Interviewer: How does a nanobody grip a site that mixes tyrosine rings and prolines with charged side chains and bare backbone?

Designer: It has to cover the greasy parts without stranding the polar ones. The target is a Klebsiella protein, annotated as containing a membrane lipoprotein lipid attachment site. Every structure and outcome here is computed, not measured.

Interviewer: The target reads: MKKLFVLILSVLALSACKGEPSLSVKQGMYCTDYKTSRVDTTDGYSLDDASNDKVTYKNDQGFTVVIERYTNSKGTYSGVITTPSNVTKVECGPTPY

The starting nanobody, numbered sequentially along its chain, reads: QVQLVESGGGVVQPGRSLRLSCAASGSTSSIIFMGWYRQAPGKQRELVASINIGDGTTNYADSVKGRFTISRDNSKNTMYLQMNSLKPEDTAVYYCYAFATYPASGGPTGFARYWGQGTQVTVSS

The predicted pose of the binder on its target:
Amino acid sequence: MKKLFVLILSVLALSACKGEPSLSVKQGMYCTDYKTSRVDTTDGYSLDDASNDKVTYKNDQGFTVVIERYTNSKGTYSGVITTPSNVTKVECGPTPY
Amino acid sequence: QVQLVESGGGVVQPGRSLRLSCAASGSTSSIIFMGWYRQAPGKQRELVASINIGDGTTNYADSVKGRFTISRDNSKNTMYLQMNSLKPEDTAVYYCYAFATYPASGGPTGFARYWGQGTQVTVSS
């Protein structure tokens, strides 16, 4: 008897309880670490993938930004920029354009 | 909204100086970073210098360190780039840049970037 089924049920239960995400995949987003890392999803990026929890944008150089679709406690969207050489945590917010 | 207007560009000989100005107007209290980008023909736009509005921290591209100085006059909402010891490699269109946050009532914090129209700097003998 293996404990594998308990882990599977726990994952499914967490996914089933989530409400409607606050971030539309159509919303233009700007992401930054407030230093040198930044992404504007309206400028050279296109939608690559989406789920209830996360949306991914990718440019023609293969850089990605993954953005959580629910706000964090600061009122921003947590995100991660990935390049061939770096993985950087960022904060994202809607653009007015 | 934020509007940015650059001035001070021109044609100068190598080794000379120029001072660029960027006047900001509109919702300037939302700005948290300002800076200068440049774009030479056939090249990507690159960050030259930036200043954090809150703590005054500056950042410079390696190619301009020791020669260029970014500064700001809070009372006039104006940012400057003092460019000393100019080289032909500094020839580009220079753009003023501002990064702003927008707290929305009842909604998530928004972000925006703003660009000036650009001012040409040409360093040529």
């Amino acid at each position: 008897m293996k404990k594998l089924f308990v882990l599977i049920l726990s994952v499914l239960a967490l996914s089933a309880c989530k409400g409607e995400p606050s971030l539309s995949v159509k919303q233009g987003m700007y992401c930054t670490d407030y230093k040198t890392s930044r992404v504007d999803t309206t400028d050279g990026y296109s939608l690559d993938d989406a789920s209830n929890d996360k949306v991914t944008y990718k440019n023609d150089q293969g850089f990605t930004v993954v953005i959580e679709r629910y706000t964090n406690s600061k009122g921003t969207y947590s995100g991660v920029i990935t390049t061939p050489s770096n993985v950087t945590k960022v904060e994202c917010g809607p653009t007015p354009y | 909204q934020v509007q940015l207007v650059e001035s001070g560009g021109g044609v100068v000989q190598p080794g000379r100086s120029l001072r660029l100005s960027c006047a900001a107007s509109g919702s300037t209290s939302s700005i948290i970073f300002m800076g200068w980008y440049r774009q030479a023909p056939g090249k990507q736009r690159e960050l030259v210098a930036s200043i954090n509005i809150g703590d005054g921290t500056t950042n410079y591209a390696d190619s301009v360190k020791g020669r260029f100085t970014i500064s700001r006059d809070n009372s006039k909402n104006t940012m400057y780039l003092q460019m000393n010891s100019l080289k032909p490699e500094d020839t580009a269109v220079y753009y003023c840049y501002a990064f702003a946050t927008y707290p929305a009532s009842g909604g998530p914090t928004g972000f925006a970037r703003y660009w000036g129209q650009g001012t040409q700097v040409t360093v040529s003998s």

Take F99Y with R113I. In CDR3, Phe99 rests on target Tyr30, Thr32 and Tyr34, while Arg113 lies against Tyr30 and forms salt bridges with Asp40 and Asp43. How does this candidate fare?

Designer: Far worse, by prediction, with no reliable pose. Either the added hydroxyl or the loss of a polar partner for the aspartates could be responsible.

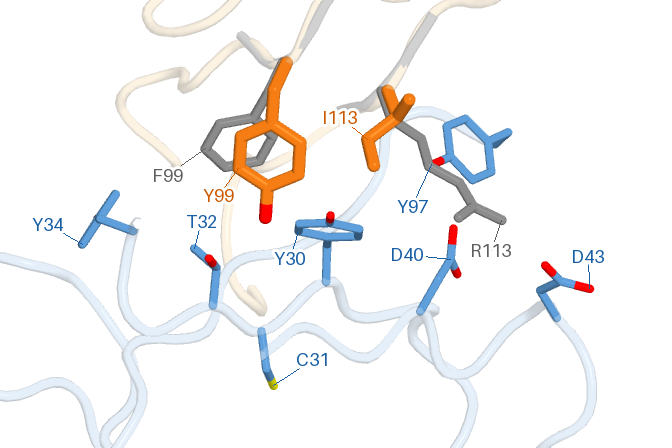
F99Y and R113I overlaid on the earlier pose near target Tyr30 and Asp40, with old side chains gray, new ones orange and target residues blue. The close-ups each come from a single predicted structure, whose polar contacts are dashed; a bond that most other predictions lack is treated as absent in the text.

Interviewer: Would F99I with R113Q, replacing those same residues, hurt predicted binding?

Designer: No, likely no real effect, so the start remains the working design. Ile99 keeps target Tyr30 and Thr32, and Gln113 hydrogen-bonds to Tyr30 and Asp40. Those bonds, with new packing on target Pro94 and Thr76, may offset the lost salt bridges.

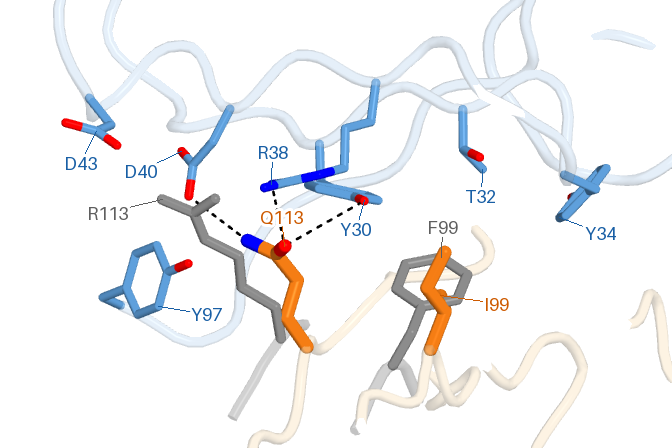
F99I and R113Q near target Tyr30, Thr32 and Asp40.

Interviewer: CDR1's Ile32 touches target Tyr34. CDR3's Phe111 covers target Tyr30 and Glu91 through Gly93, and bonds backbone to backbone with Pro94. Would I32T with F111Y be expected to raise or lower binding?

Designer: Lower it sharply, most likely. No dependable pose emerges. Both swaps put hydroxyls into packing contacts, which may be costly.

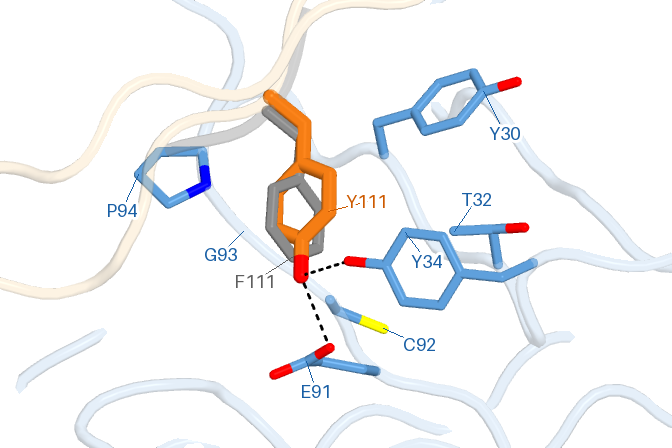
F111Y near target Tyr30, Cys92 and Gly93.

Interviewer: Is F33Y with F111L neutral? CDR1's Phe33 also leans on target Tyr34.

Designer: No, it's predicted to be very detrimental, and the pose is uncertain. Leucine may cover the target's strand less well than a flat ring.

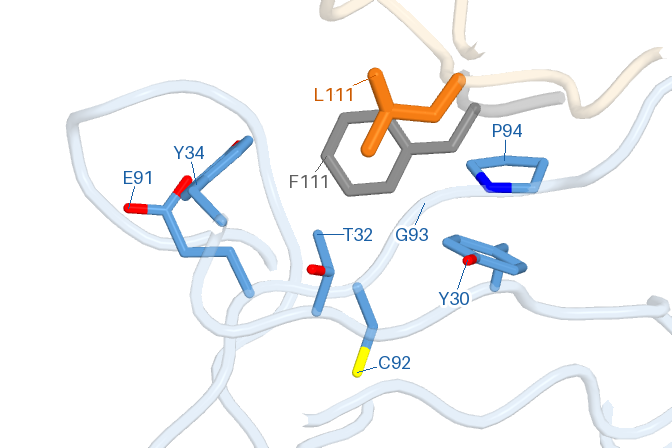
F111L overlaid on the earlier pose near target Tyr30 and Gly93.

Interviewer: CDR2's Gly54 has no steady contact, and CDR3's Pro108 sits against target Tyr77 and Pro94. How does G54K with P108D fare?

Designer: Much worse in the model, with no settled placement. Aspartate plausibly suits those two rings poorly, though the lysine could contribute.

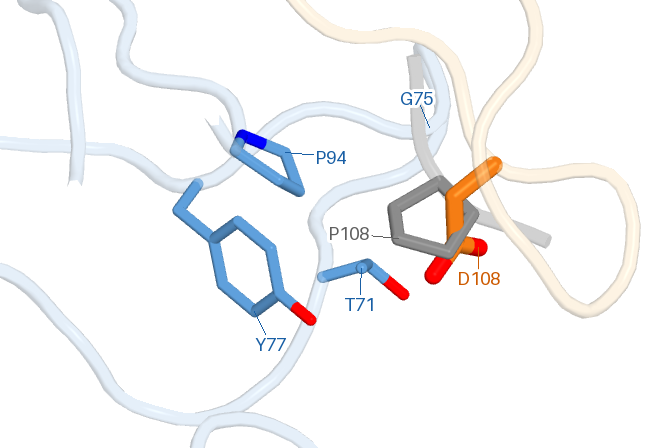
P108D overlaid on the earlier pose near target Tyr77 and Pro94.

Interviewer: Would F111L with A112P hurt? Ala112 touches target Pro96.

Designer: Yes, it's predicted to hurt badly, leaving no credible pose. Besides the lost ring, proline might distort the neighboring backbone bond.

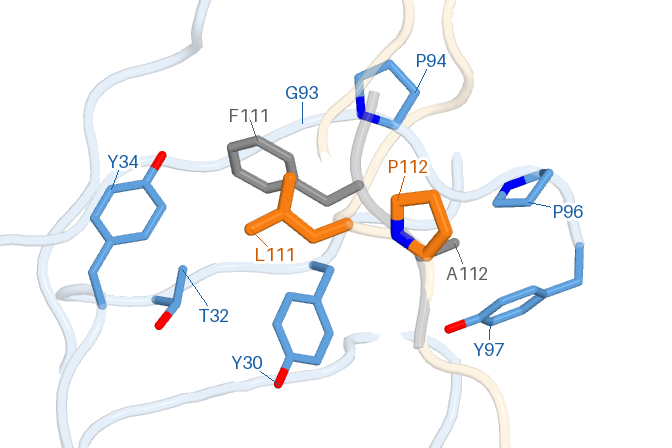
F111L and A112P overlaid on the earlier pose near target Pro94 and Pro96.

Interviewer: Would G54D with A112V, at the contact-free glycine and that same alanine, be predicted to raise or lower binding?

Designer: Raise it, most likely, and this becomes the working design. Val112 stays on target Pro96, perhaps covering it better, while Asp54 finds no steady partner. Binder Phe33 gains target Thr32, Ser37 and Val39, and binder Phe99 loses Tyr34. Neither swap can take sole credit.

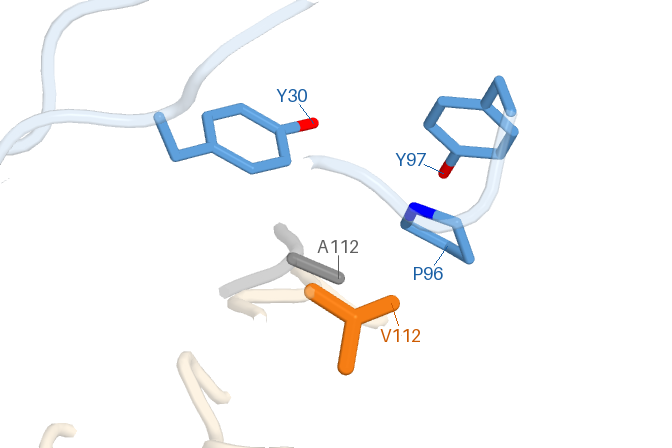
A112V beside target Pro96.

Interviewer: Is F33Y with Y102T neutral? Phe33 has that wider patch now, and CDR3's Tyr102 lies on target Thr95 and Pro96, hydrogen-bonding to the backbone of Pro94 and Thr95.

Designer: No, the expected loss is large, and no pose is trustworthy. Threonine is probably too short to replace those contacts.

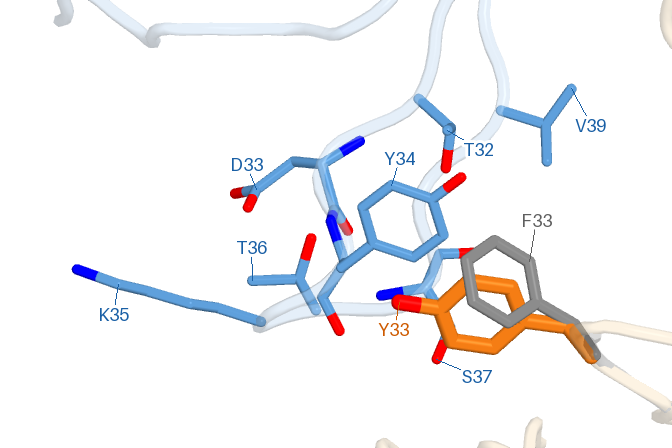
F33Y overlaid on the earlier pose near target Tyr34, Ser37 and Val39.

Interviewer: How about Y102P with V112L, changing two residues that touch target Pro96?

Designer: It's modelled to fare far worse, without a convincing pose. Proline cannot donate tyrosine's hydrogen bonds, and leucine may crowd the site.

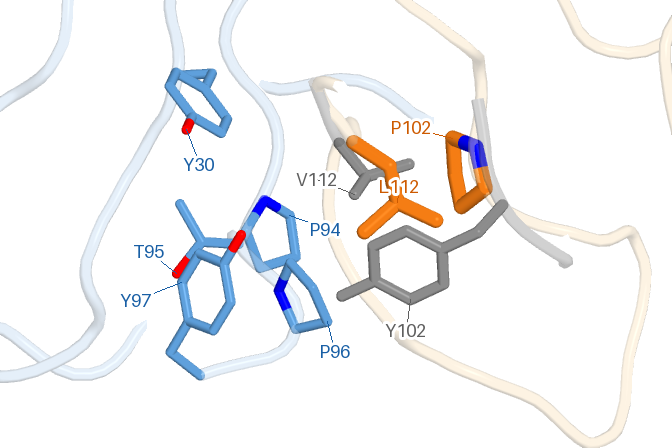
Y102P and V112L overlaid on the earlier pose near target Thr95 and Pro96.

Interviewer: In CDR3, Pro103 has no steady contact, while Thr109 touches target Thr76 and pairs backbones with Gly75. Would P103R with T109V hurt?

Designer: No, it's predicted to help, actually, and both swaps join the working design. Val109 keeps the backbone bond and packs against both residues, while Arg103 just grazes target Lys74. Trading a hydroxyl for a methyl may improve the fit, though removing proline could matter too.

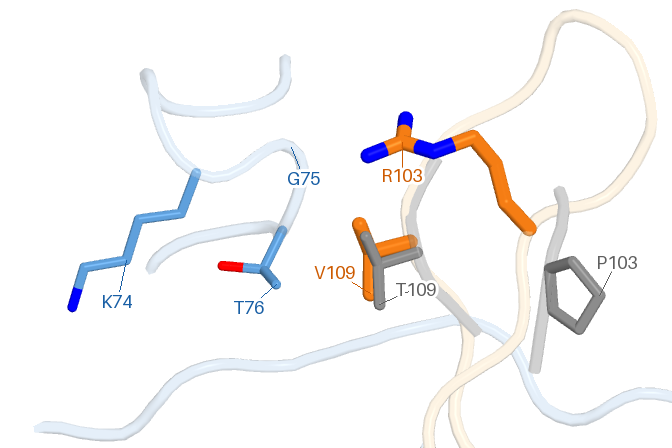
P103R and T109V beside target Lys74, Gly75 and Thr76.

Interviewer: CDR2's Ser50 brushes target Thr36 and Ser37. Would S50L with P108E, at the proline against target Tyr77 and Pro94, be expected to raise or lower binding?

Designer: Lower it, most likely. Leu50 meets Thr36, and Glu108 keeps both rings and hydrogen-bonds to Tyr77. But binder Phe33 loses target Thr32, Ser37 and Val39, which, along with a possibly looser loop, may outweigh the gains.

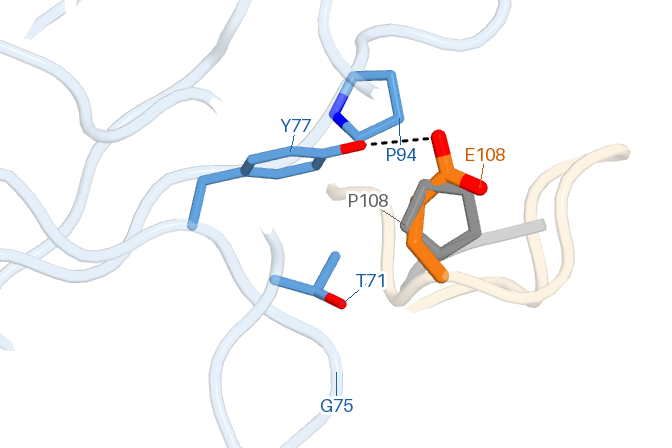
P108E near target Tyr77 and Pro94.

Interviewer: Is Y97H with F111V neutral? Binder Tyr97 now only skims target Ser37, and Phe111 covers target Tyr30, Thr32, Cys92 and Gly93.

Designer: No, it's predicted to be strongly detrimental, with the pose unresolved. Valine probably cannot span that surface.

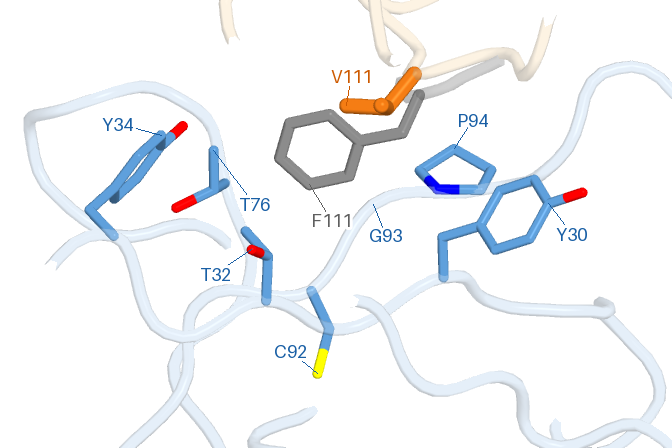
F111V overlaid on the earlier pose near target Tyr30 and Cys92.

Interviewer: How does Y102F with F111S fare, where both old residues bond to target Pro94's backbone?

Designer: Far worse, computationally, with no clear docking. One swap removes a hydrogen-bonding hydroxyl and the other a broad packing surface, so either could explain it.

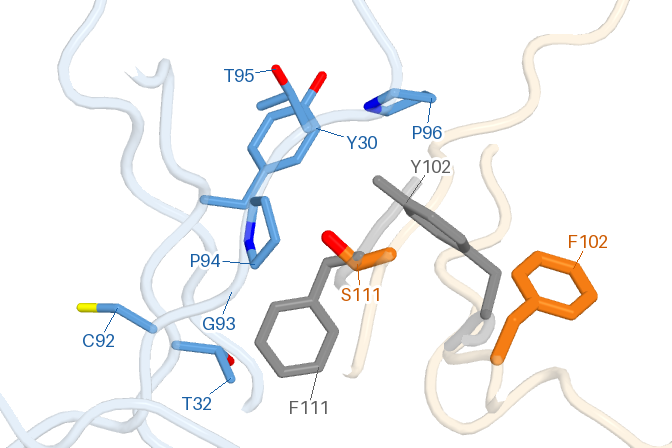
Y102F and F111S overlaid on the earlier pose near target Pro94 and Thr95.

Interviewer: Would V109L with F111L hurt? Val109 is the residue against target Gly75 and Thr76.

Designer: Yes, it's predicted to hurt severely. With no firm pose, I can't separate a longer side chain at 109 from the missing ring.

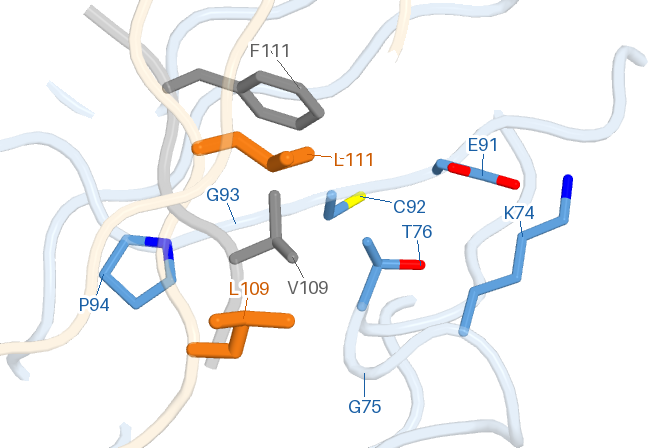
V109L and F111L near target Gly75, Thr76 and Gly93.

Interviewer: Would F111L with V112I, at the valine on target Pro96, be predicted to raise or lower binding?

Designer: Lower it greatly, most likely, again without a reliable pose. Leu111 has now fared badly with four different partners, which casts suspicion on it without isolating it.

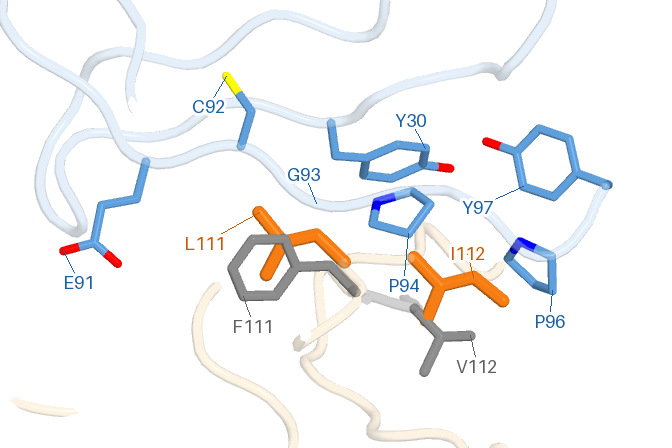
F111L and V112I near target Tyr30, Gly93 and Pro96.

Interviewer: Is F33L with Y102H neutral, replacing the rings on target Tyr34 and Pro96?

Designer: No, it's expected to be highly detrimental, and the placement is doubtful. Histidine may fall short of the backbone that tyrosine reaches.

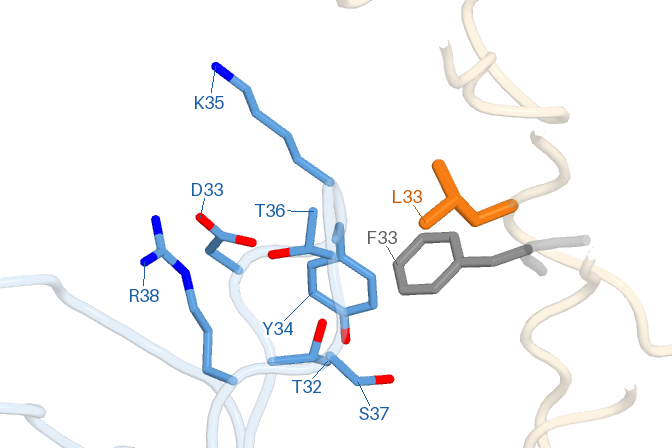
F33L near target Thr32, Tyr34 and Ser37.

Interviewer: How does F33Q with G110I fare? Phe33 covers target Thr32, Tyr34, Ser37 and Val39, while CDR3's Gly110 hardly reaches Gly93 and Pro94.

Designer: It's predicted to fare better, and both swaps are kept. Gln33 hydrogen-bonds to target Tyr34's backbone, and Ile110 rests on Pro94. The pose shifts: binder Tyr37 bonds to target Arg38, binder Leu47 meets Thr36, and binder Asn59 trades its Thr36 bond for packing on Lys35. Binder Phe99 loses target Val39, and Tyr102 its bond to Pro94. The gain may come from either swap or the rearrangement.

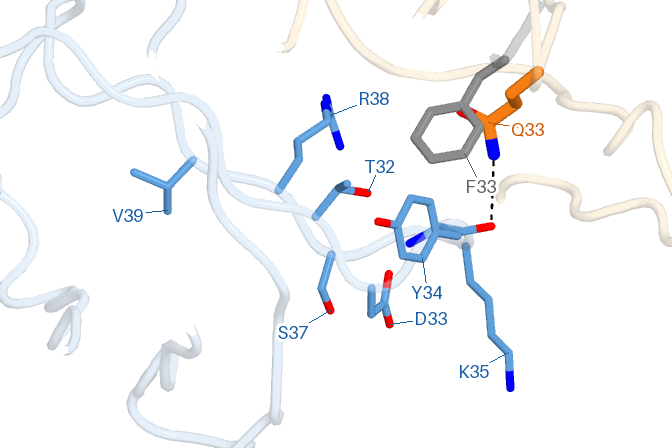
F33Q near target Thr32, Tyr34 and Lys35.

Interviewer: Which design comes out best overall?

Designer: That one, with a confident modelled interface and far better predicted binding than the start. It carries F33Q, G54D, P103R, T109V, G110I and A112V: QVQLVESGGGVVQPGRSLRLSCAASGSTSSIIQMGWYRQAPGKQRELVASINIDDGTTNYADSVKGRFTISRDNSKNTMYLQMNSLKPEDTAVYYCYAFATYRASGGPVIFVRYWGQGTQVTVSS

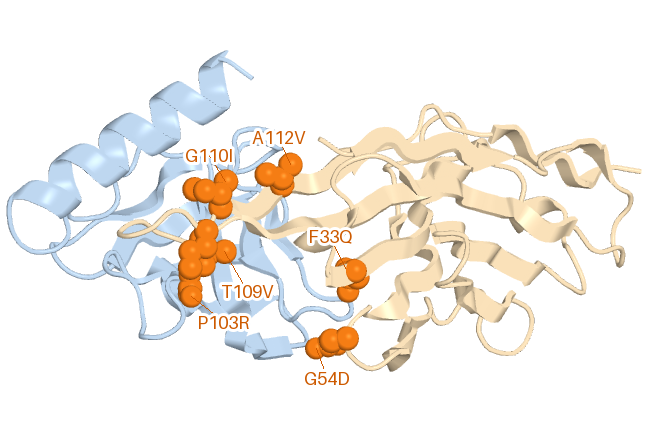
The final complex, with the target pale blue, the binder pale orange and the changed side chains as orange spheres.

Interviewer: What does this target want from a binder?

Designer: The predictions favor a largely nonpolar CDR3 stretch: Pro108 on target Tyr77, Val109 on Gly75 and Thr76, Ile110 on Pro94, Phe111 across Tyr30 and Glu91 through Gly93, and Val112 on Pro96. Backbone bonds from binder positions 109 and 111 anchor it.

They also favor a hydrophobic side chain at binder position 99, and arginine or glutamine at 113 facing target Asp40. In the final model, binder Gln33 and Asn52 bond to target Tyr34's backbone, Arg103 to Lys74's backbone, and framework Tyr37 to Arg38.

They argue against replacing binder Phe111 or Tyr102, or putting an acid at 108. Every swap comes paired with another, however, so each single-position preference remains an inference.